# Editing a nanobody against a Catalinimonas nucleotidyltransferase domain protein

The target was a nucleotidyltransferase domain-containing protein from Catalinimonas, possibly a single domain of it. Its site combined a helical surface, a strand and the C-terminal loop. Every structure and binding outcome described here was predicted by computation, not measured.

Target sequence: MKIHNNIPQQVKEAVLALDSEAEVVLFGSQARGDSHEESDWDFLIISDKLAQKEEKRRLRSVLLDMELQDEVIISQIVMTPNEWKRSTGMPLYEEITNEGQWV

Starting nanobody: QVQLVESGGGLVQAGGSLRLSCAASGRLFLLLVMAWFRQAPGKEREFVAAVKGGGKTDYADSVKGRFTISRDNAKNTVFLQMNSLKPEDTAVYYCAAARLGYNYDWRGYYDYWGQGTQVTVSS

Modelled complex:
Amino acid sequence: MKIHNNIPQQVKEAVLALDSEAEVVLFGSQARGDSHEESDWDFLIISDKLAQKEEKRRLRSVLLDMELQDEVIISQIVMTPNEWKRSTGMPLYEEITNEGQWV
Amino acid sequence: QVQLVESGGGLVQAGGSLRLSCAASGRLFLLLVMAWFRQAPGKEREFVAAVKGGGKTDYADSVKGRFTISRDNAKNTVFLQMNSLKPEDTAVYYCAAARLGYNYDWRGYYDYWGQGTQVTVSS
Repeated sequence: MKIHNNIPQQVKEAVLALDSEAEVVLFGSQARGDSHEESDWDFLIISDKLAQKEEKRRLRSVLLDMELQDEVIISQIVMTPNEWKRSTGMPLYEEITNEGQWV
Repeated sequence: QVQLVESGGGLVQAGGSLRLSCAASGRLFLLLVMAWFRQAPGKEREFVAAVKGGGKTDYADSVKGRFTISRDNAKNTVFLQMNSLKPEDTAVYYCAAARLGYNYDWRGYYDYWGQGTQVTVSS
């Protein structure tokens, strides 16, 4: 069992290995600093490439390996830049844009 | 890469108003914290106001109630409405941007800076 202190950086590196143009945003309790022991690590991933069905599957597989290695739960939402731009007004959008961390 | 261009500075009498604008380039403007700083001659640059993509704001105590920061996310533009201006508001005003981050220090480090616009308040 291996404990890591930098889950956001590891997720960013794994994502960029699949799409160098992707952007990674941490949100939720880990970004706010009010997490507890079993809190998810919530990420928004903005990528045209990784929003495609086969690429989402590859991404999930990589993140699953990290979850098993570090014994954490990583939850991701993948959007294209256009989908992200159209998300204005949704509660998640405001949470991310006020409290998130652009990794 | 973000480029910032300020406009709207000028000369105004004490008690007057002025509106500064800052046009930002680049994608993902919504993930930038936008801010205004100012620097008077012989003084250190100081924080004025900041706004996050979701609308949360912070203000220096010296400008609360007189200045309002806002942004138009569709136009990638941030504004500073300055009312009840005083001679001590005279400074070069800089637009700044930072990547939305975990820490709460809105008054600290900013990655991108404009060239500044002069505001002069006469008595």

Numbering runs sequentially along each chain, without an antibody scheme. In the binder's CDR1, L28, L31 and L32 gathered around target W102, while L30 lay against target Y93. CDR2 hydrogen-bonded to target T97 and N98, and CDR3 followed the C-terminal loop. Each trial edited the best design so far, called the parent sequence. Edited positions always belong to the binder.

## Trial 1: L28Y and L32Y

Two CDR1 leucines became tyrosines. L28 had touched target E23 and W102, and L32 only W102. Predicted affinity rose, and both edits were kept. Y28 added contacts with target I46 and W84, Y32 stayed on W102, and binder L31 also reached W84. The broader ring at 28 probably covered more hydrophobic surface, although neither edit was tested alone.

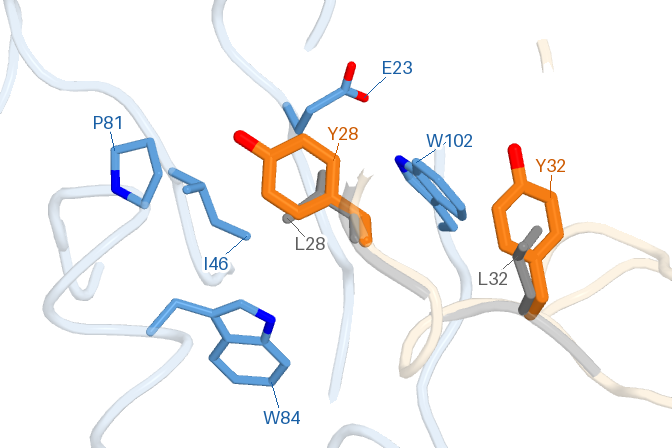
L28Y and L32Y, with old side chains gray, new ones orange, and target E23, I46, W84 and W102 blue. Only one of the repeated predictions is pictured each time, with dashes for its possible hydrogen bonds; the discussion ignores those that don't recur across predictions.

## Trial 2: L30D and K52R

Aspartate replaced L30, which had rested on target Y93, and arginine replaced K52, which had touched target N98 and bonded to its backbone. The variant ranked higher and became the parent sequence. D30 hydrogen-bonded to target W84 and Y93, R52 preserved the lysine's contacts, and binder G53 and G54 gained backbone bonds to target T97. A carboxylate suits indole and phenol donors, which may explain part of the joint gain.

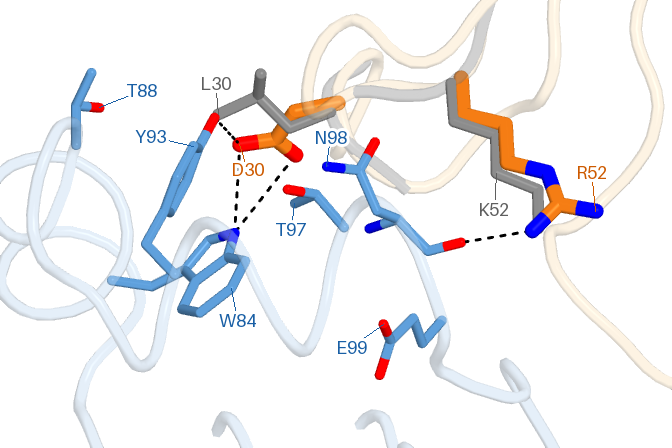
L30D and K52R with target W84, Y93, T97 and N98.

## Trial 3: G54T

G54, whose backbone had bonded to target T97 and N98, became threonine. Predicted affinity fell, so glycine stayed. T54 only grazed the helix, and binder R52 and K56 each lost an interaction with target N98. New contacts elsewhere, including a salt bridge from binder R99 to target E23, did not compensate. A branched side chain probably hindered the loop's close approach.

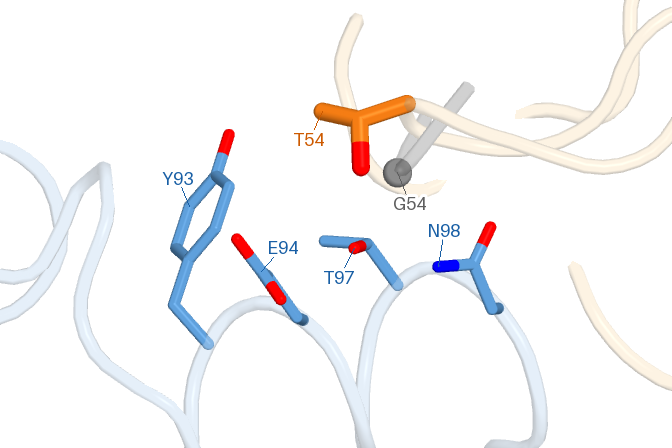
G54T beside target Y93, E94, T97 and N98.

## Trial 4: Y32R, G53A and R99K

Y32, on target W102, became arginine, and G53, bonded to the target T97 backbone, became alanine. Lysine replaced R99, which had lain on target W102, near the like-charged K12, and bonded to the V103 backbone. The variant ranked far lower and was dropped. No reliable binding arrangement emerged, leaving blame unassigned, though the edits could have disturbed both the tryptophan packing and the CDR2 turn.

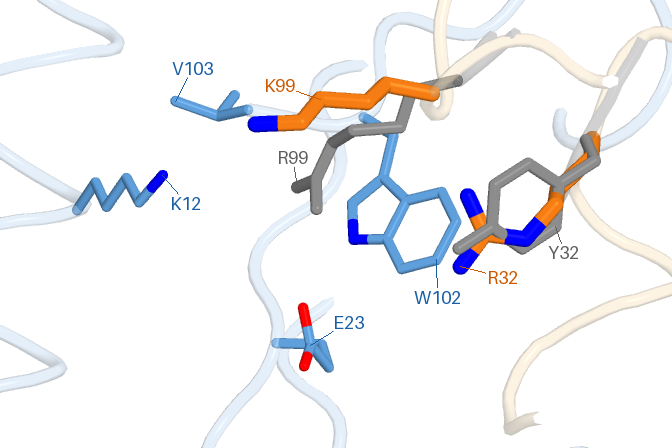
R99K and Y32R laid onto the earlier design's pose, near target K12, E23, W102 and V103.

## Trial 5: Y28P and R107S

Proline replaced Y28, which had spanned target E23, I46, W84 and W102, and serine replaced R107, which had no lasting contact. The pair was expected to reduce affinity greatly and was discarded. P28 reached only target W102, and S107 remained off the interface. Lost ring packing was the likeliest cause, though R107S may have contributed.

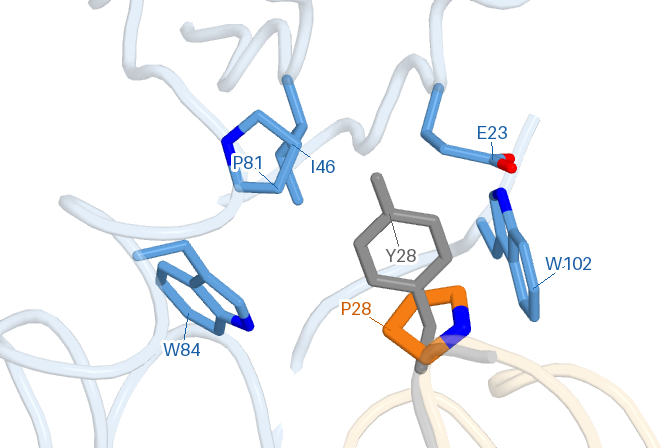
Y28P with target E23, I46, P81, W84 and W102.

## Trial 6: D30R, G54E and G101H

D30, the partner of target W84 and Y93, became arginine. G54, bonded to target T97 and N98, became glutamate, and G101, which skimmed target G100 and Q101, became histidine. Predicted affinity was far lower, and the parent sequence stood. The binder could not be placed with confidence. Removing an acceptor at 30 and crowding the turn at 54 were both plausible causes.

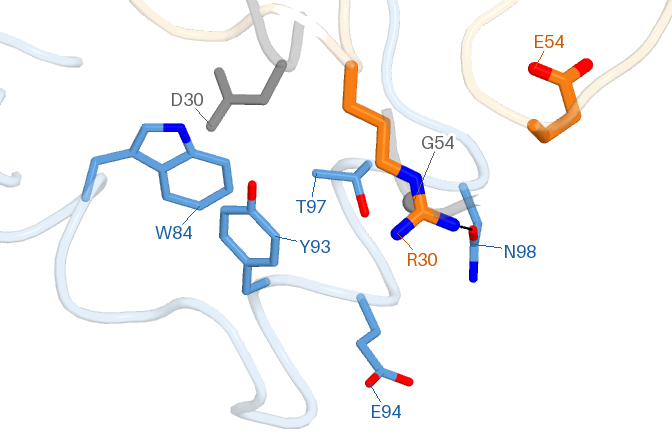
D30R and G54E with target W84, Y93, T97 and N98.

## Trial 7: G101H and Y102D

Histidine again replaced G101, at the fringe of target G100 and Q101, while aspartate replaced binder Y102, which had no steady partner. Predicted affinity was essentially unchanged, and neither edit was kept. H101 remained marginal, and D102 hydrogen-bonded to target Q101. An exposed hydrogen bond competes with water, so this one may have added little.

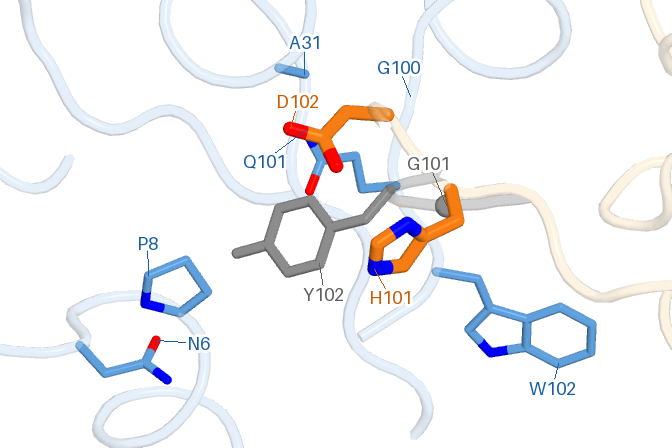
Y102D and G101H near target G100, Q101 and W102.

## Trial 8: L31W

L31, which had leaned on target W102, was enlarged to tryptophan. Predicted affinity fell sharply, and leucine was retained. The prediction gave no dependable complex. The indole was probably too large for the space beside the target's own tryptophans.

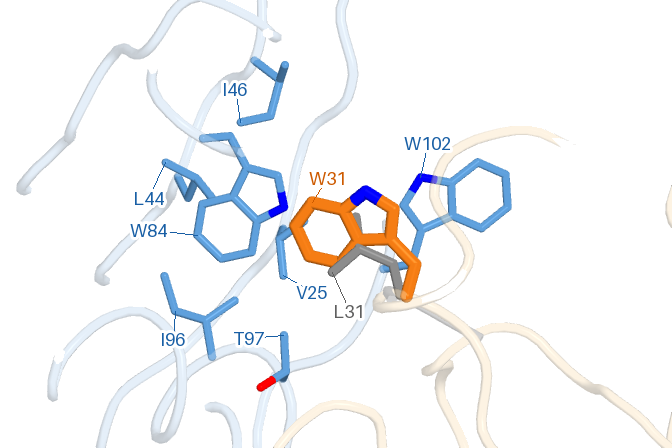
L31W among target V25, I46, W84 and W102.

## Trial 9: R99I and Y102F

Isoleucine replaced R99, which had contacted target W102 and the V103 backbone, and phenylalanine replaced the noncontacting binder Y102. This pair ranked far lower and was rejected, with no trustworthy pose to inspect. Isoleucine's side chain cannot donate arginine's hydrogen bond, making R99I the stronger suspect, although it was not isolated.

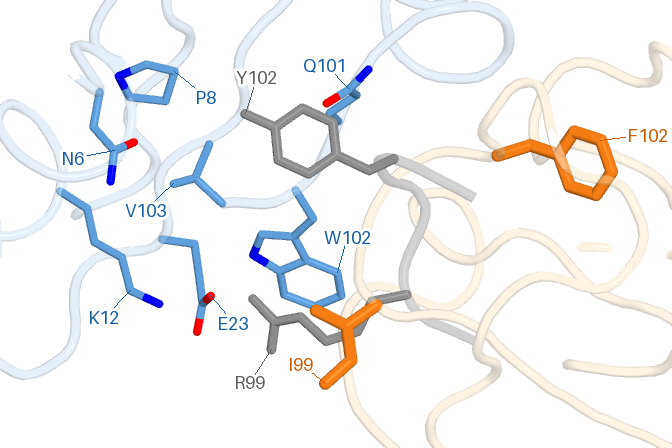
R99I and Y102F with target K12, E23, W102 and V103.

## Trial 10: D30L, R52A and L100P

D30, bonded to target W84 and Y93, reverted to leucine, and R52, on target N98, became alanine. Proline replaced L100, which had touched target T97 and G100 and paired with the W102 backbone. Predicted affinity fell steeply, and the edits were abandoned. The binder's position became uncertain. Each edit could have removed a hydrogen bond, since leucine and alanine have nonpolar side chains and proline lacks a backbone NH.

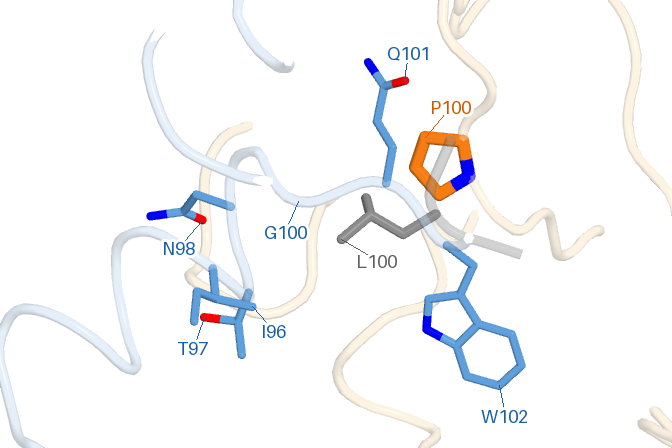
L100P beside target T97, G100 and W102.

## Trial 11: Y104A

Y104, a CDR3 residue without persistent target contact, was shortened to alanine. The edit was expected to enhance affinity and entered the parent sequence. A104 made no steady contact either, so the contacts did not explain the gain. An effect on loop shape was possible.

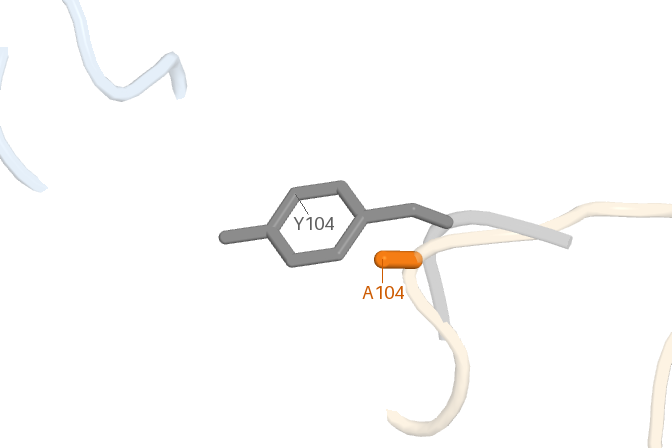
Y104A, with no target residue close enough to draw.

## Trial 12: Y32L and Y102G

Y32, against target W102, returned to leucine, and binder Y102, off the interface, became glycine. The variant ranked about level with the parent sequence and was not adopted. L32 still touched target W102, suggesting that either hydrophobic side chain served and that the first trial's gain owed more to position 28.

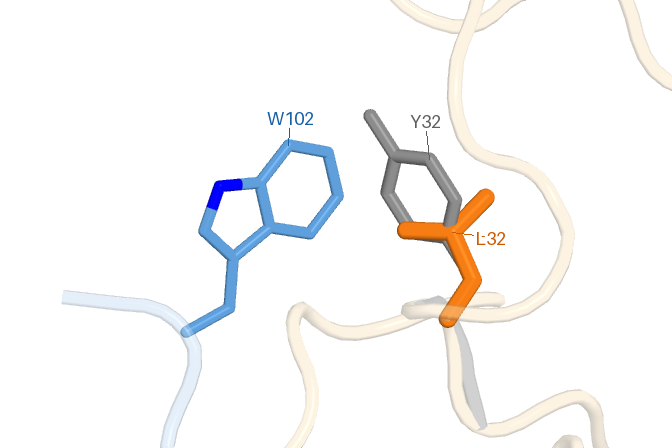
Y32L beside target W102.

## Trial 13: Y102G, W106L and G108D

In CDR3, Y102 became glycine, W106 leucine and G108 aspartate. None had consistently touched the target. Predicted affinity was higher, and all three edits were carried forward. The new residues also lacked steady contacts, so the interface offered no explanation, and no single edit could be credited.

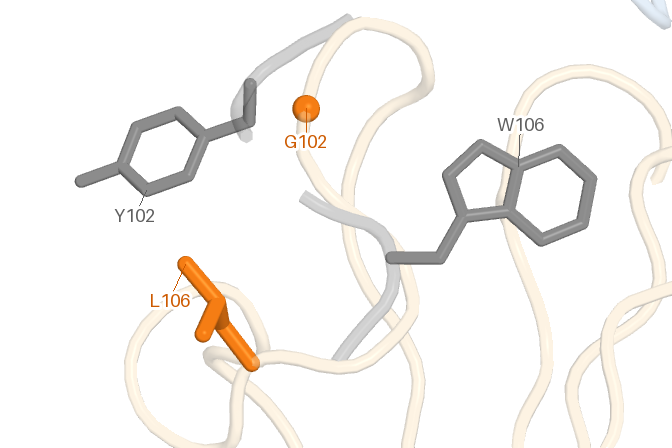
Y102G and W106L, with no target residue near enough to show.

## Trial 14: Y28F

This edit removed the hydroxyl from Y28, which had covered target E23, I46, W84 and W102. Predicted affinity barely moved, and tyrosine stayed. F28 held the same contacts and added target P81, implying that the ring mattered more than its hydroxyl.

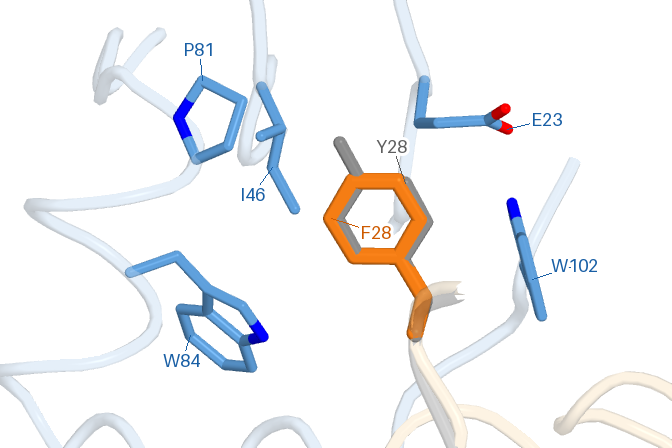
Y28F against target E23, I46, P81, W84 and W102.

## Trial 15: G53H

Histidine replaced G53, whose backbone had bonded to that of target T97. The variant ranked far lower and was set aside. No convincing complex was predicted. The turn probably depended on glycine's small size or its unusual range of backbone angles.

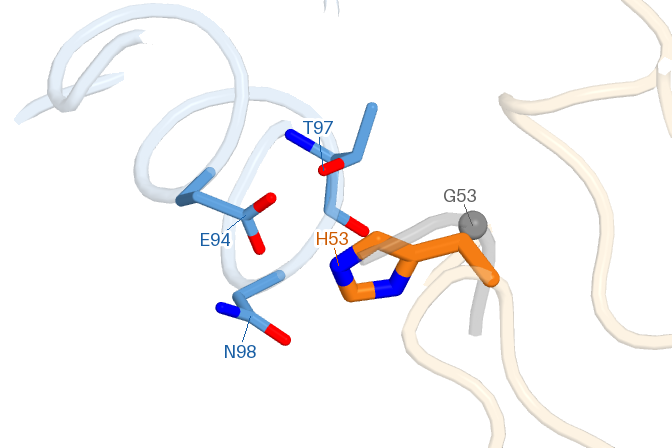
G53H near target E94, T97 and N98.

## Trial 16: Y28F and L31I

Y28, on target E23, I46, W84 and W102, again became phenylalanine, while L31, by now touching target V25, W84 and W102, became isoleucine. Predicted affinity was much lower, and neither edit survived. I31 lost target V25, and F28 gained P81 but lost W84 and W102. Binder R27 gained a bond to the target E21 backbone, while binder K56 stopped packing against target N98. Since Y28F alone had been neutral, isoleucine's branch near the backbone probably disrupted the shared packing.

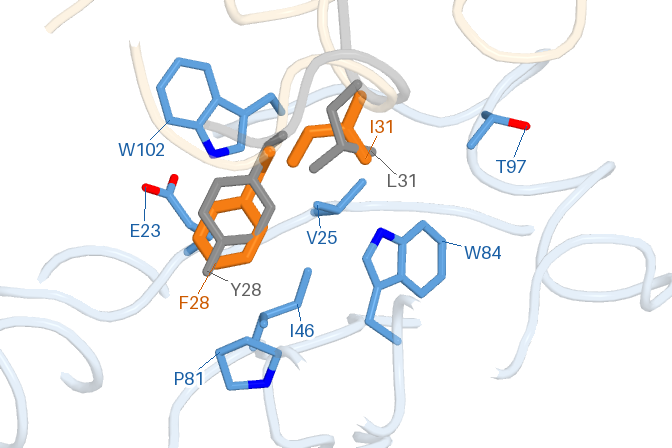
Y28F and L31I with target V25, I46, P81, W84 and W102.

## Trial 17: G53N

G53, the backbone partner of target T97, was next changed to asparagine. Predicted affinity fell a long way, and glycine remained. As with histidine, the binder had no reliable placement. The failure of a smaller side chain strengthened the inference that this position needed glycine.

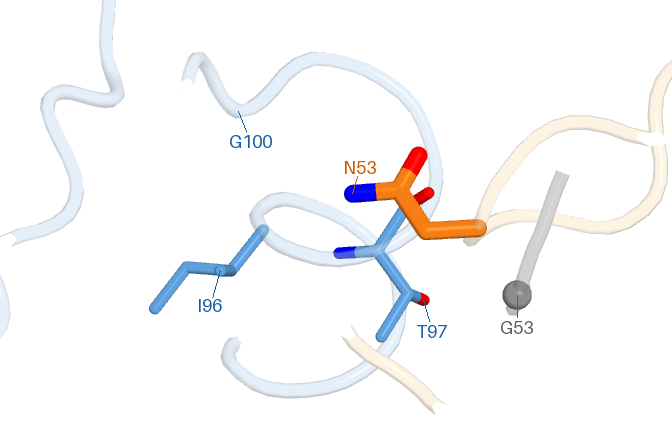
G53N with target I96, T97 and G100.

## Trial 18: R52A, R99L and G101Y

Alanine replaced R52, on target N98. Leucine replaced R99, which now formed a salt bridge with target E23 besides contacting W102 and V103. Tyrosine replaced G101, which brushed target G100 and Q101. The combination ranked far lower and was discarded, without a credible pose. Losing the polar interactions of R99 was a plausible cause, but every replacement there had come with other edits.

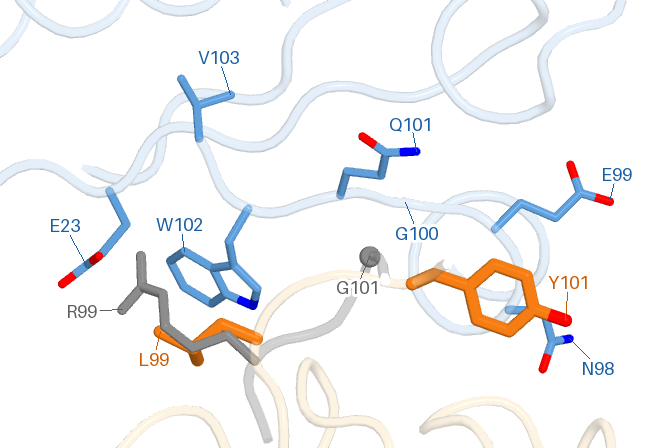
G101Y and R99L near target E23, Q101, W102 and V103.

## Trial 19: Y32T and G101T

Threonine replaced both Y32, against target W102, and G101, at the edge of target G100 and Q101. These edits were expected to reduce affinity substantially and were not kept. T32 scarcely reached target W102, and T101 stayed peripheral, although binder G54 regained a bond to the target T97 backbone. Threonine was probably too short at 32, where leucine and tyrosine had both packed, but G101T could not be excluded.

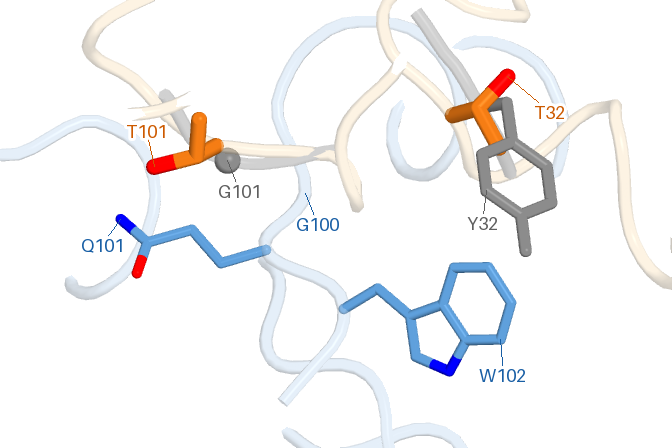
G101T and Y32T with target G100, Q101 and W102.

## The accumulated edits

The best design came from trial 13 and carried L28Y, L30D, L32Y, K52R, Y102G, Y104A, W106L and G108D. It ranked far higher than the starting nanobody, and its interface was predicted with confidence.

Final sequence: QVQLVESGGGLVQAGGSLRLSCAASGRYFDLYVMAWFRQAPGKEREFVAAVRGGGKTDYADSVKGRFTISRDNAKNTVFLQMNSLKPEDTAVYYCAAARLGGNADLRDYYDYWGQGTQVTVSS

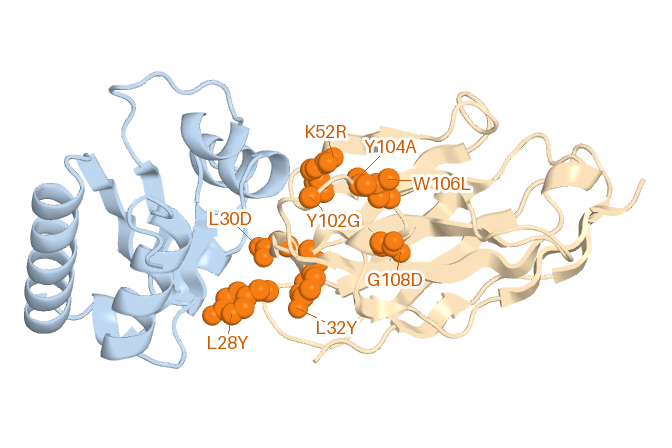
The final complex, with the target pale blue, the binder pale orange and side chains differing from the start as orange spheres.

## What the predictions favored

Around target W84 and W102, the predictions favored a closely fitted hydrophobic CDR1, with an aromatic ring at binder position 28, leucine at 31, and tyrosine or leucine at 32. Aspartate at 30 supplied an acceptor for target W84 and Y93.

At target T97 and N98, they favored backbone hydrogen bonds from binder residues 53 to 56, with glycine at 53 and 54 and a long basic residue alongside at 52. In CDR3, the best design retained R99 for target E23, W102 and V103, and L100 for packing and backbone pairing with the terminal loop. Variants with fewer aromatic residues farther along CDR3 ranked higher in some combinations, for reasons the contacts left open.

The clearest changes to avoid were adding side chains at binder 53 or 54 and enlarging or rebranching L31. Evidence from combined edits also argued against proline at 28 or 100, threonine or arginine at 32, and replacing D30 or R99.